Mutating a minibinder against glutathione S-transferase U8

The starting design is an 87-residue helical minibinder that lays its second and third helices against the C-terminal domain of Arabidopsis thaliana glutathione S-transferase U8. All structures and changes in binding described here are computed predictions, not measurements.

Target sequence: DPYERAMARFWAKYVDEKVMLAVKKACWGPESEREKEVKEAYEGLKCLEKELGDKLFFGGETIGFVDIAADFIGYWLGIFQEASGVTIMTAEEFPKLQRWSEDFVGNNFIKEVLPPKEKLVAV

Starting binder sequence: SEEALEELAERFEELKEKIEEAIEGGEEVPEELVEELEEIKDEAYEILLDMEAAGMDVKDAQRLLLEVKNIKQFQEFHEFMRFMRNQ

Predicted complex (target, then binder):
């Protein structure tokens, strides 16, 4: 379905180019730009939370394309926040994305692919 | 499509070894390896979309894409930590 392919490409690009870029700039870019980049990351995450809505996953009841495209939010964002001391996504302000993140990393298929955080720090 | 996925997986495994070797050695990952990783990511996205449109089982393509994206984030995290240590 051409419409579904276009939407999949849109969200993958949105996460990679708007959300992830702003998170990285907020976390380890210039301190003078931090407030601006936190705000941009926050707005991007709000947009994704609205797209998620009340669904279990972006793909509905199962992991779909957009869930995979958003994997950095589900797994890496917390790691970046801990390492940098910069906080963007909280359970209080992003309850649906927080719940999604927990379900995403707890999914049996995703767990098989993503290494435990302990292995990442061993390097 | 399945052949394309298999060839991409072989390219990725070769690249993954080089990237992990640089990280373990505490070295900067060469820019050309980072660029190739981005190309593999883009190709994996397209293969996944093609297999989905064809009604194929996408589990192997999804797995490859997740692994590629994980290495990309790990490489970027490594560069951040290197930058912080050099300040």
């Amino acid at each position: 379905d051409p419409y579904e392919r276009a939407m999949a490409r849109f969200w993958a690009k949105y996460v990679d180019e708007k959300v992830m870029l702003a998170v990285k700039k907020a976390c380890w870019g210039p301190e003078s730009e931090r407030e601006k980049e936190v705000k941009e990351a926050y707005e991007g995450l709000k947009c994704l939370e609205k797209e998620l809505g009340d669904k279990l996953f972006f793909g509905g009841e199962t992991i779909g394309f957009v869930d995979i495209a958003a994997d950095f939010i589900g797994y890496w964002l917390g790691i970046f926040q801990e390492a940098s001391g910069v906080t963007i996504m909280t359970a209080e302000e992003f309850p649906k994305l927080q719940r999604w993140s927990e379900d995403f990393v707890g999914n049996n298929f995703i767990k098989e692919v993503l290494p435990p955080k302990e292995k990442l720090v061993a390097v | 499509s399945e052949e394309a996925l298999e060839e991409l997986a072989e390219r990725f495994e070769e690249l993954k070894e080089k990237i992990e070797e640089a990280i373990e050695g505490g070295e900067e990952v060469p820019e050309e390896l980072v660029e190739e990783l981005e190309e593999i990511k883009d190709e994996a996205y397209e293969i996944l979309l093609d297999m989905e449109a064809a009604g194929m089982d996408v589990k192997d393509a999804q797995r490859l894409l997740l692994e590629v994206k994980n290495i990309k984030q790990f490489q970027e995290f490594h560069e951040f930590m290197r930058f912080m240590r050099n300040q």

On binder helix 2, Tyr45, Leu48 and Leu49 gather around target Phe65. On helix 3, Leu66 rests against target Ile68, Ile110 and Val113, while Lys69 forms salt bridges with target Asp16 and Asp71. Farther along, binder phenylalanines meet target Trp76, Phe80 and Trp28. Each variant is built on and compared with the baseline, the best design so far.

1. What happens when binder Lys59, on helix 3, is mutated to Met? Predicted affinity is about the same, and the baseline stays. Both side chains lie against target Phe109, which suggests that this contact relies on the carbon chain more than on the positive charge.

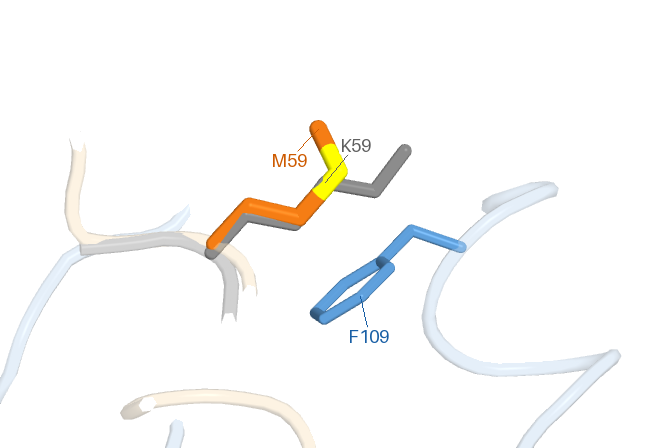
Lys59 to Met beside target Phe109, with the old side chain gray, the new one orange and the target blue. Each close-up shows one of several predicted models, with close polar atoms joined by dashes; the discussion ignores those that don't recur across predictions.

2. How does the binder fare with Gln62 to Met and Gln73 to Gly on helix 3? The variant scores level with the baseline and is set aside. Met62 keeps the contacts with target Ile68 and Phe109, while Gly73, lacking a side chain, nearly loses target Trp76. Either these changes matter little or their effects cancel.

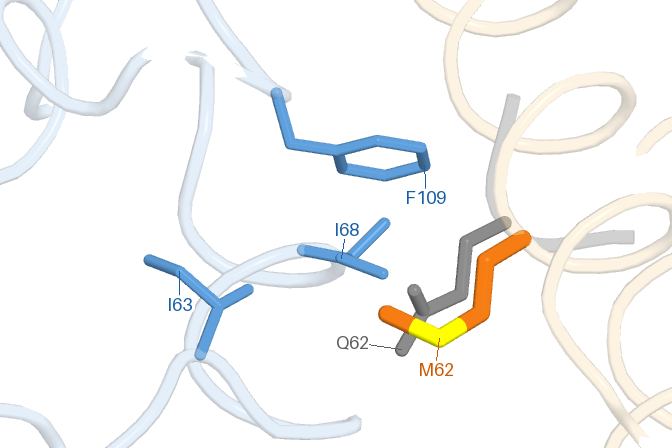
Gln62 to Met with target Ile63, Ile68 and Phe109.

3. What about Glu46 to Gln, Gln62 to Met and Leu66 to Phe together? The calculation shows no clear preference, so none is kept. Gln46 gives up salt bridges to target Arg5 and Arg9, and Met62 shifts to target Gly64. The larger Phe66 leaves target Phe109 but reaches Phe104 and Leu114, possibly offsetting the lost charge pairing.

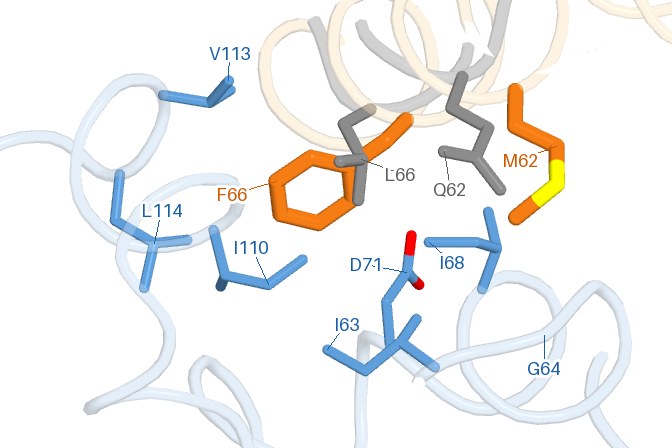
Leu66 to Phe and Gln62 to Met near target Gly64, Ile68, Ile110, Val113 and Leu114.

4. Does Ala53 to Gln on helix 2 make a difference? Predicted binding is essentially unchanged, and alanine stays. It only grazes target Arg5, whereas glutamine reaches far enough to form a hydrogen bond. That bond may do little more than replace bonds to water.

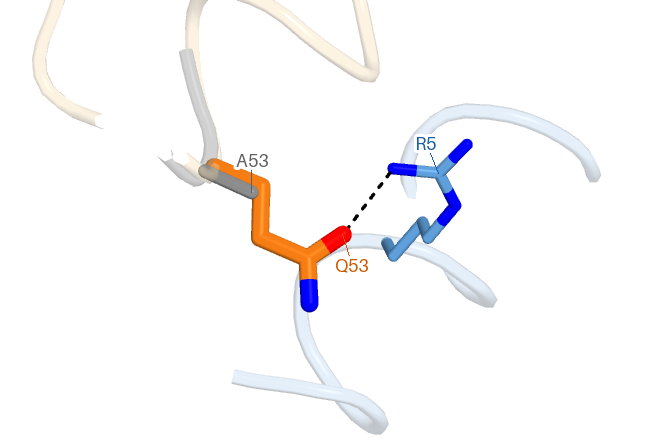
Ala53 to Gln beside target Arg5.

5. What follows from Glu76 to Gln and Phe77 to Leu on helix 3? The pair is predicted to boost binding and enters the baseline. Gln76 trades a salt bridge with target Lys24 for glancing contact with target Trp28 and Phe80. Leu77 keeps target Phe80 but loses Ile79 and Ala83, and binder Gln73 now also meets that phenylalanine. A neutral residue at 76 may suit this aromatic patch, but the contacts do not clearly explain the gain.

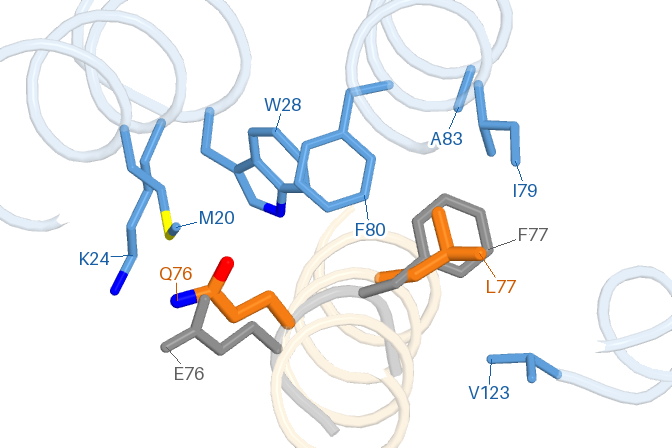
Glu76 to Gln and Phe77 to Leu near target Lys24, Trp28, Ile79, Phe80 and Ala83.

6. How do Tyr45 to Phe, Leu49 to Trp and Gln73 to Lys act together? Predicted affinity falls sharply, and the variant is dropped. Without its hydroxyl, residue 45 loses the baseline's hydrogen bond to target Asp16, along with most of its packing. Trp49 loses a backbone hydrogen bond to target Arg5. Lys73 gains a salt bridge to target Asp71 but brings charge near the target's nonpolar Met20, Phe72 and Trp76. Any of these could contribute.

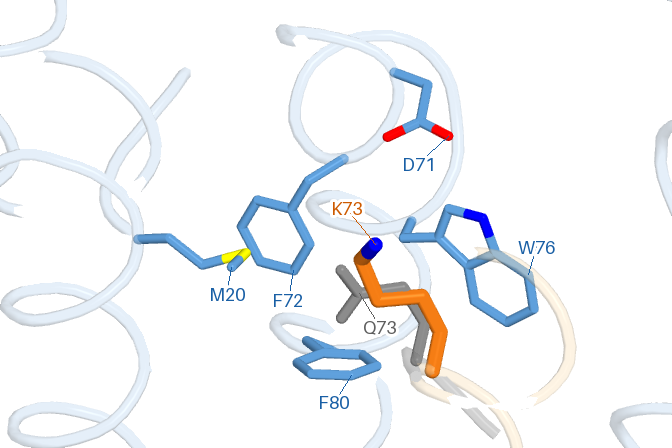
Gln73 to Lys with target Met20, Asp71, Phe72, Trp76 and Phe80.

7. What does Leu48 to Tyr on helix 2 do? Predicted affinity rises, and Tyr48 joins the baseline. Like leucine, tyrosine lies against target Phe65, but it also forms a hydrogen bond to that residue's backbone. Adding a polar anchor while preserving the packing probably accounts for the gain.

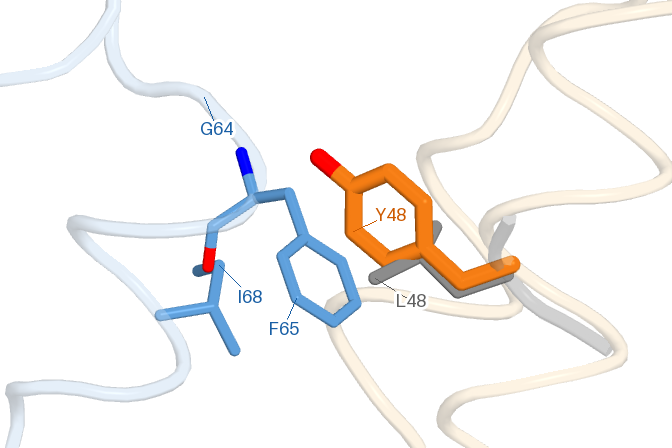
Leu48 to Tyr with target Gly64, Phe65 and Ile68.

8. What is the effect of Asp50 to Glu, Lys59 to Glu and Val68 to Tyr? They are expected to hurt binding and are not kept. Glu50 retains its charge yet loses the salt bridge to target Arg5, so length may matter there. Glu59 still touches target Phe109, and binder residue 68 has no lasting target contact before or after. Binder Lys69 also loses its salt bridge to target Asp71.

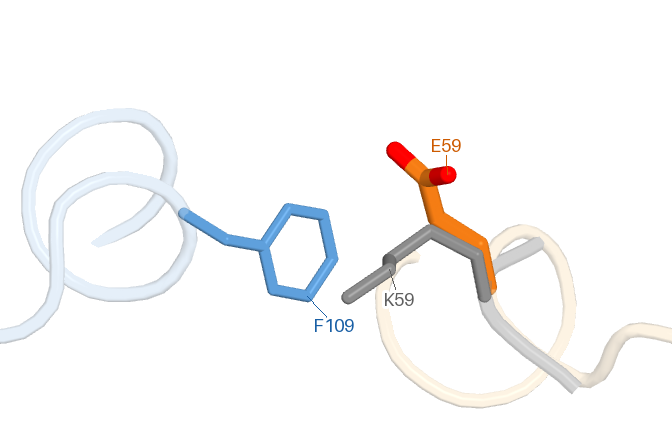
Lys59 to Glu beside target Phe109.

9. How does Tyr48 to Ser compare? It scores below the baseline, so tyrosine stays. Serine still touches target Phe65, but the hydrogen bond to its backbone is gone, as are the bonds from binder Tyr45 and Lys69 to target Asp16. A hydroxyl seems insufficient without the ring's reach and surface.

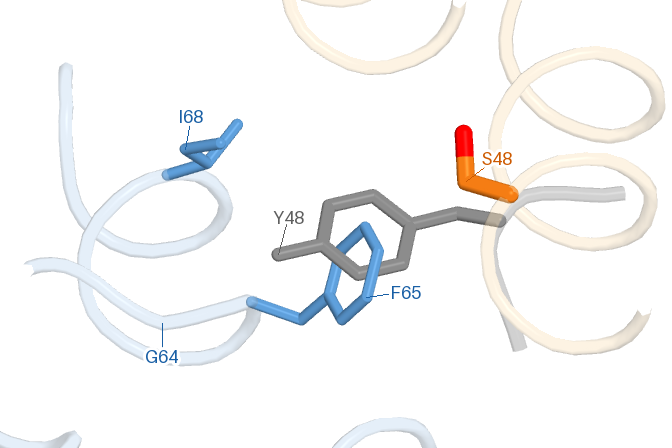
Tyr48 to Ser with target Gly64, Phe65 and Ile68.

10. What comes of Glu46 to Tyr with Lys69 to Tyr? The pair is predicted to diminish binding and is dropped. Tyr46 only brushes target Arg9, where glutamate makes a salt bridge. Tyr69 offers a hydrogen bond to target Asp16 in place of salt bridges to Asp16 and Asp71. Lost charge pairing is a likely cause, though the two sites cannot be separated.

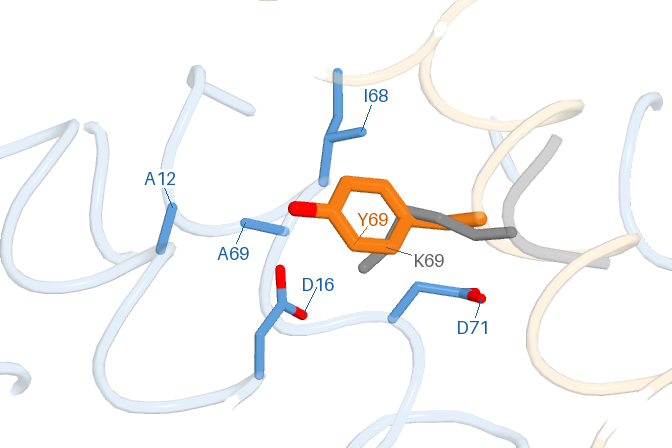
Lys69 to Tyr with target Ala12, Asp16, Ile68, Ala69 and Asp71.

11. What about Gln73 to Gly, Leu77 to Phe and Phe80 to Met on binder helix 3? The calculation favors this variant, which becomes the baseline. Gly73 largely withdraws from target Phe72, Trp76 and Phe80. The restored Phe77 regains target Ile79, while Met80 keeps target Trp28 and Ala83 and exchanges Ser84 for Phe80. The nonpolar surfaces may fit together better, but no single mutation can take the credit.

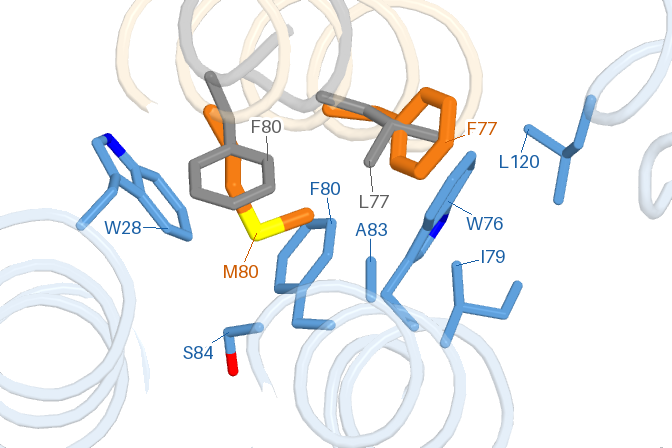
Binder Leu77 to Phe and Phe80 to Met near target Trp28, Ile79, Phe80, Ala83 and Ser84.

12. How does Leu49 to Phe on helix 2 fare? Predicted affinity falls, and leucine stays. The ring keeps target Arg9 and Phe65 and lies against Arg5 and Ala8, but the backbone hydrogen bond to Arg5 disappears, as it does with tryptophan. An aromatic side chain may be too bulky for the helix to sit as before.

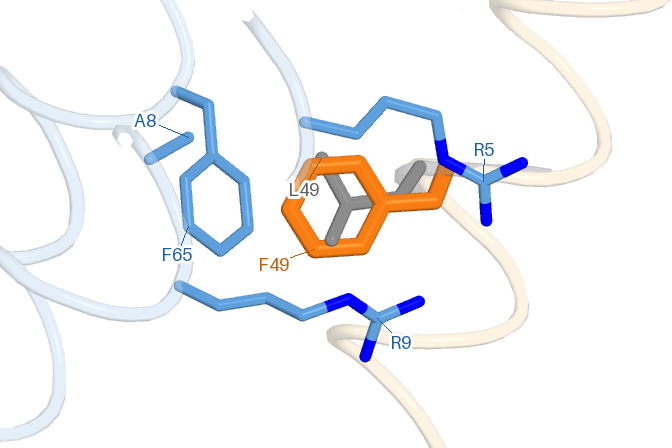
Leu49 to Phe with target Arg5, Ala8, Arg9 and Phe65.

13. What does Phe74 to Arg on helix 3 change? Predicted binding holds about steady, and the baseline stands. Arginine keeps target Trp76 but loses Pro115, Lys119 and Leu120. New contacts from binder Leu66 and Asn70 to target Leu114 may compensate, as may the attraction between a cation and an aromatic ring.

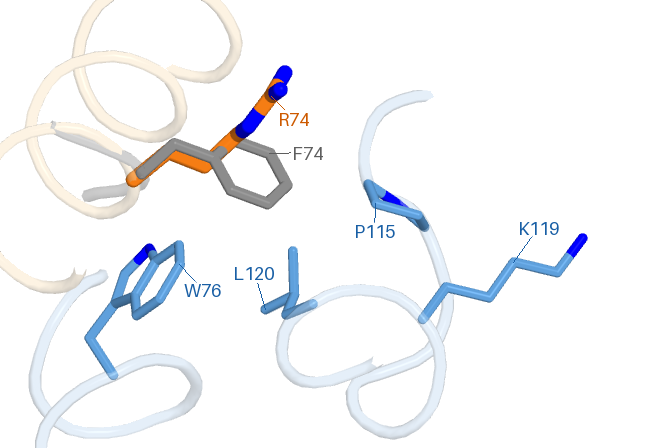
Phe74 to Arg with target Trp76, Pro115, Lys119 and Leu120.

14. What happens with binder Glu46 to Gln, Leu65 to Phe and Phe74 to Leu? The calculation disfavors the set, and it is not kept. Gln46 reduces the salt bridge with target Arg9 to a hydrogen bond. The new ring at 65 extends from target Ile68 to target Phe65 and Ala69, while Leu74 retains only target Trp76. Arg74 sheds the same contacts without a clear penalty, so that loss alone is a doubtful explanation.

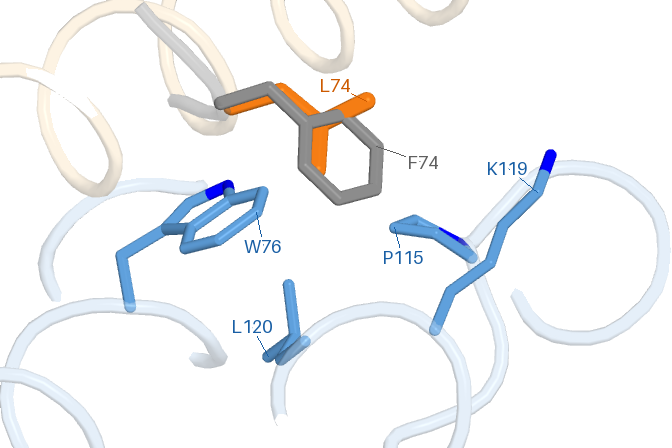
Phe74 to Leu with target Trp76, Pro115, Lys119 and Leu120.

15. How do Arg63 to Met and Gly73 to Met on helix 3 compare? Together they score below the baseline and are dropped. Met63 keeps target Phe109 but loses Val113. Met73 reaches target Met20, Phe72 and Trp76, while binder Gln76 loses target Met20 and binder Glu79 loses its salt bridge to target Lys24. Bulk at 73 may displace its neighbors, though the change at 63 could also be responsible.

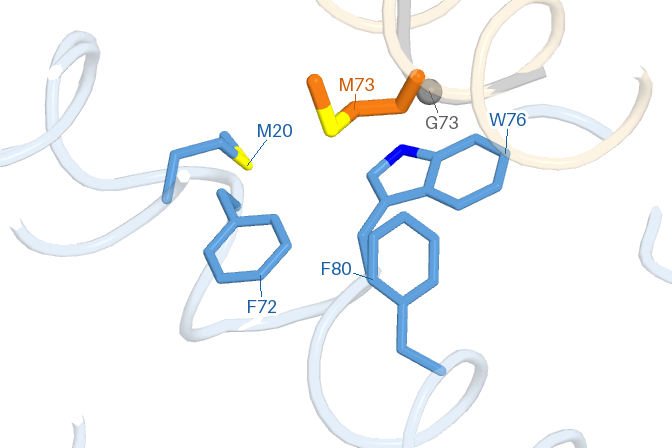
Gly73 to Met with target Met20, Phe72, Trp76 and Phe80.

16. What results from Ala53 to Gly with Leu66 to Phe? The pair is expected to hurt binding, and the baseline stays. Residue 53 only skims target Arg5 either way, but glycine may destabilize helix 2. Phe66 gains target Phe104 and Phe109 and loses Asp71. It also appears in the neutral third variant, so its share of the blame is uncertain.

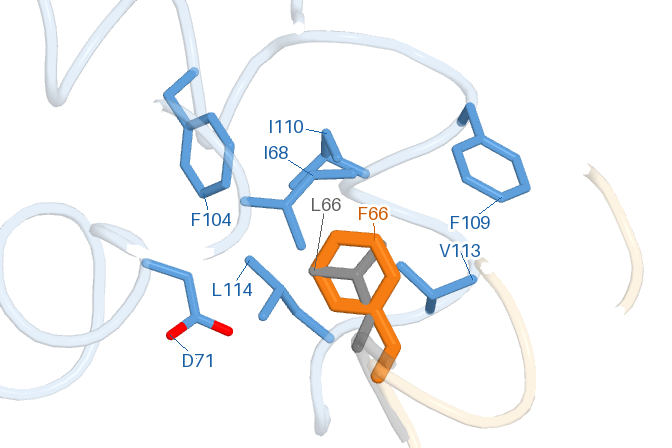
Leu66 to Phe near target Ile68, Asp71, Phe104, Phe109, Ile110 and Val113.

The best design is variant 11, which scores far above the start and has a confidently predicted interface. It carries Leu48 to Tyr, Gln73 to Gly, Glu76 to Gln and Phe80 to Met.

Final binder sequence: SEEALEELAERFEELKEKIEEAIEGGEEVPEELVEELEEIKDEAYEIYLDMEAAGMDVKDAQRLLLEVKNIKGFQQFHEMMRFMRNQ

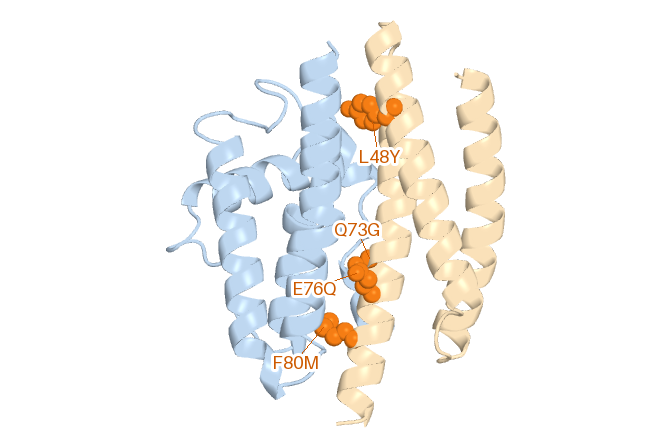
The final complex, with the target pale blue, the binder pale orange and the side chains that differ from the start as orange spheres.

On binder helix 2, the predictions favor nonpolar packing around target Phe65, secured by hydrogen bonds. Single mutations give the clearest evidence: tyrosine is preferred to leucine or serine at 48, and leucine to phenylalanine at 49. Combined mutations suggest keeping binder Tyr45 for target Asp16, binder Glu46 and Asp50 for target Arg9 and Arg5, and binder Lys69 for target Asp16 and Asp71.

On helix 3, the favored design sets leucines at 65 and 66 against target Ile68. It covers the patch around target Trp28, Trp76 and Phe80 with uncharged Phe74, Gln76, Phe77 and Met80, although arginine is tolerated at 74. The predictions argue against aromatic bulk at binder position 49, a small side chain at 48 and, less certainly, lysine or methionine at 73 or removing the charges at 46 and 69 together.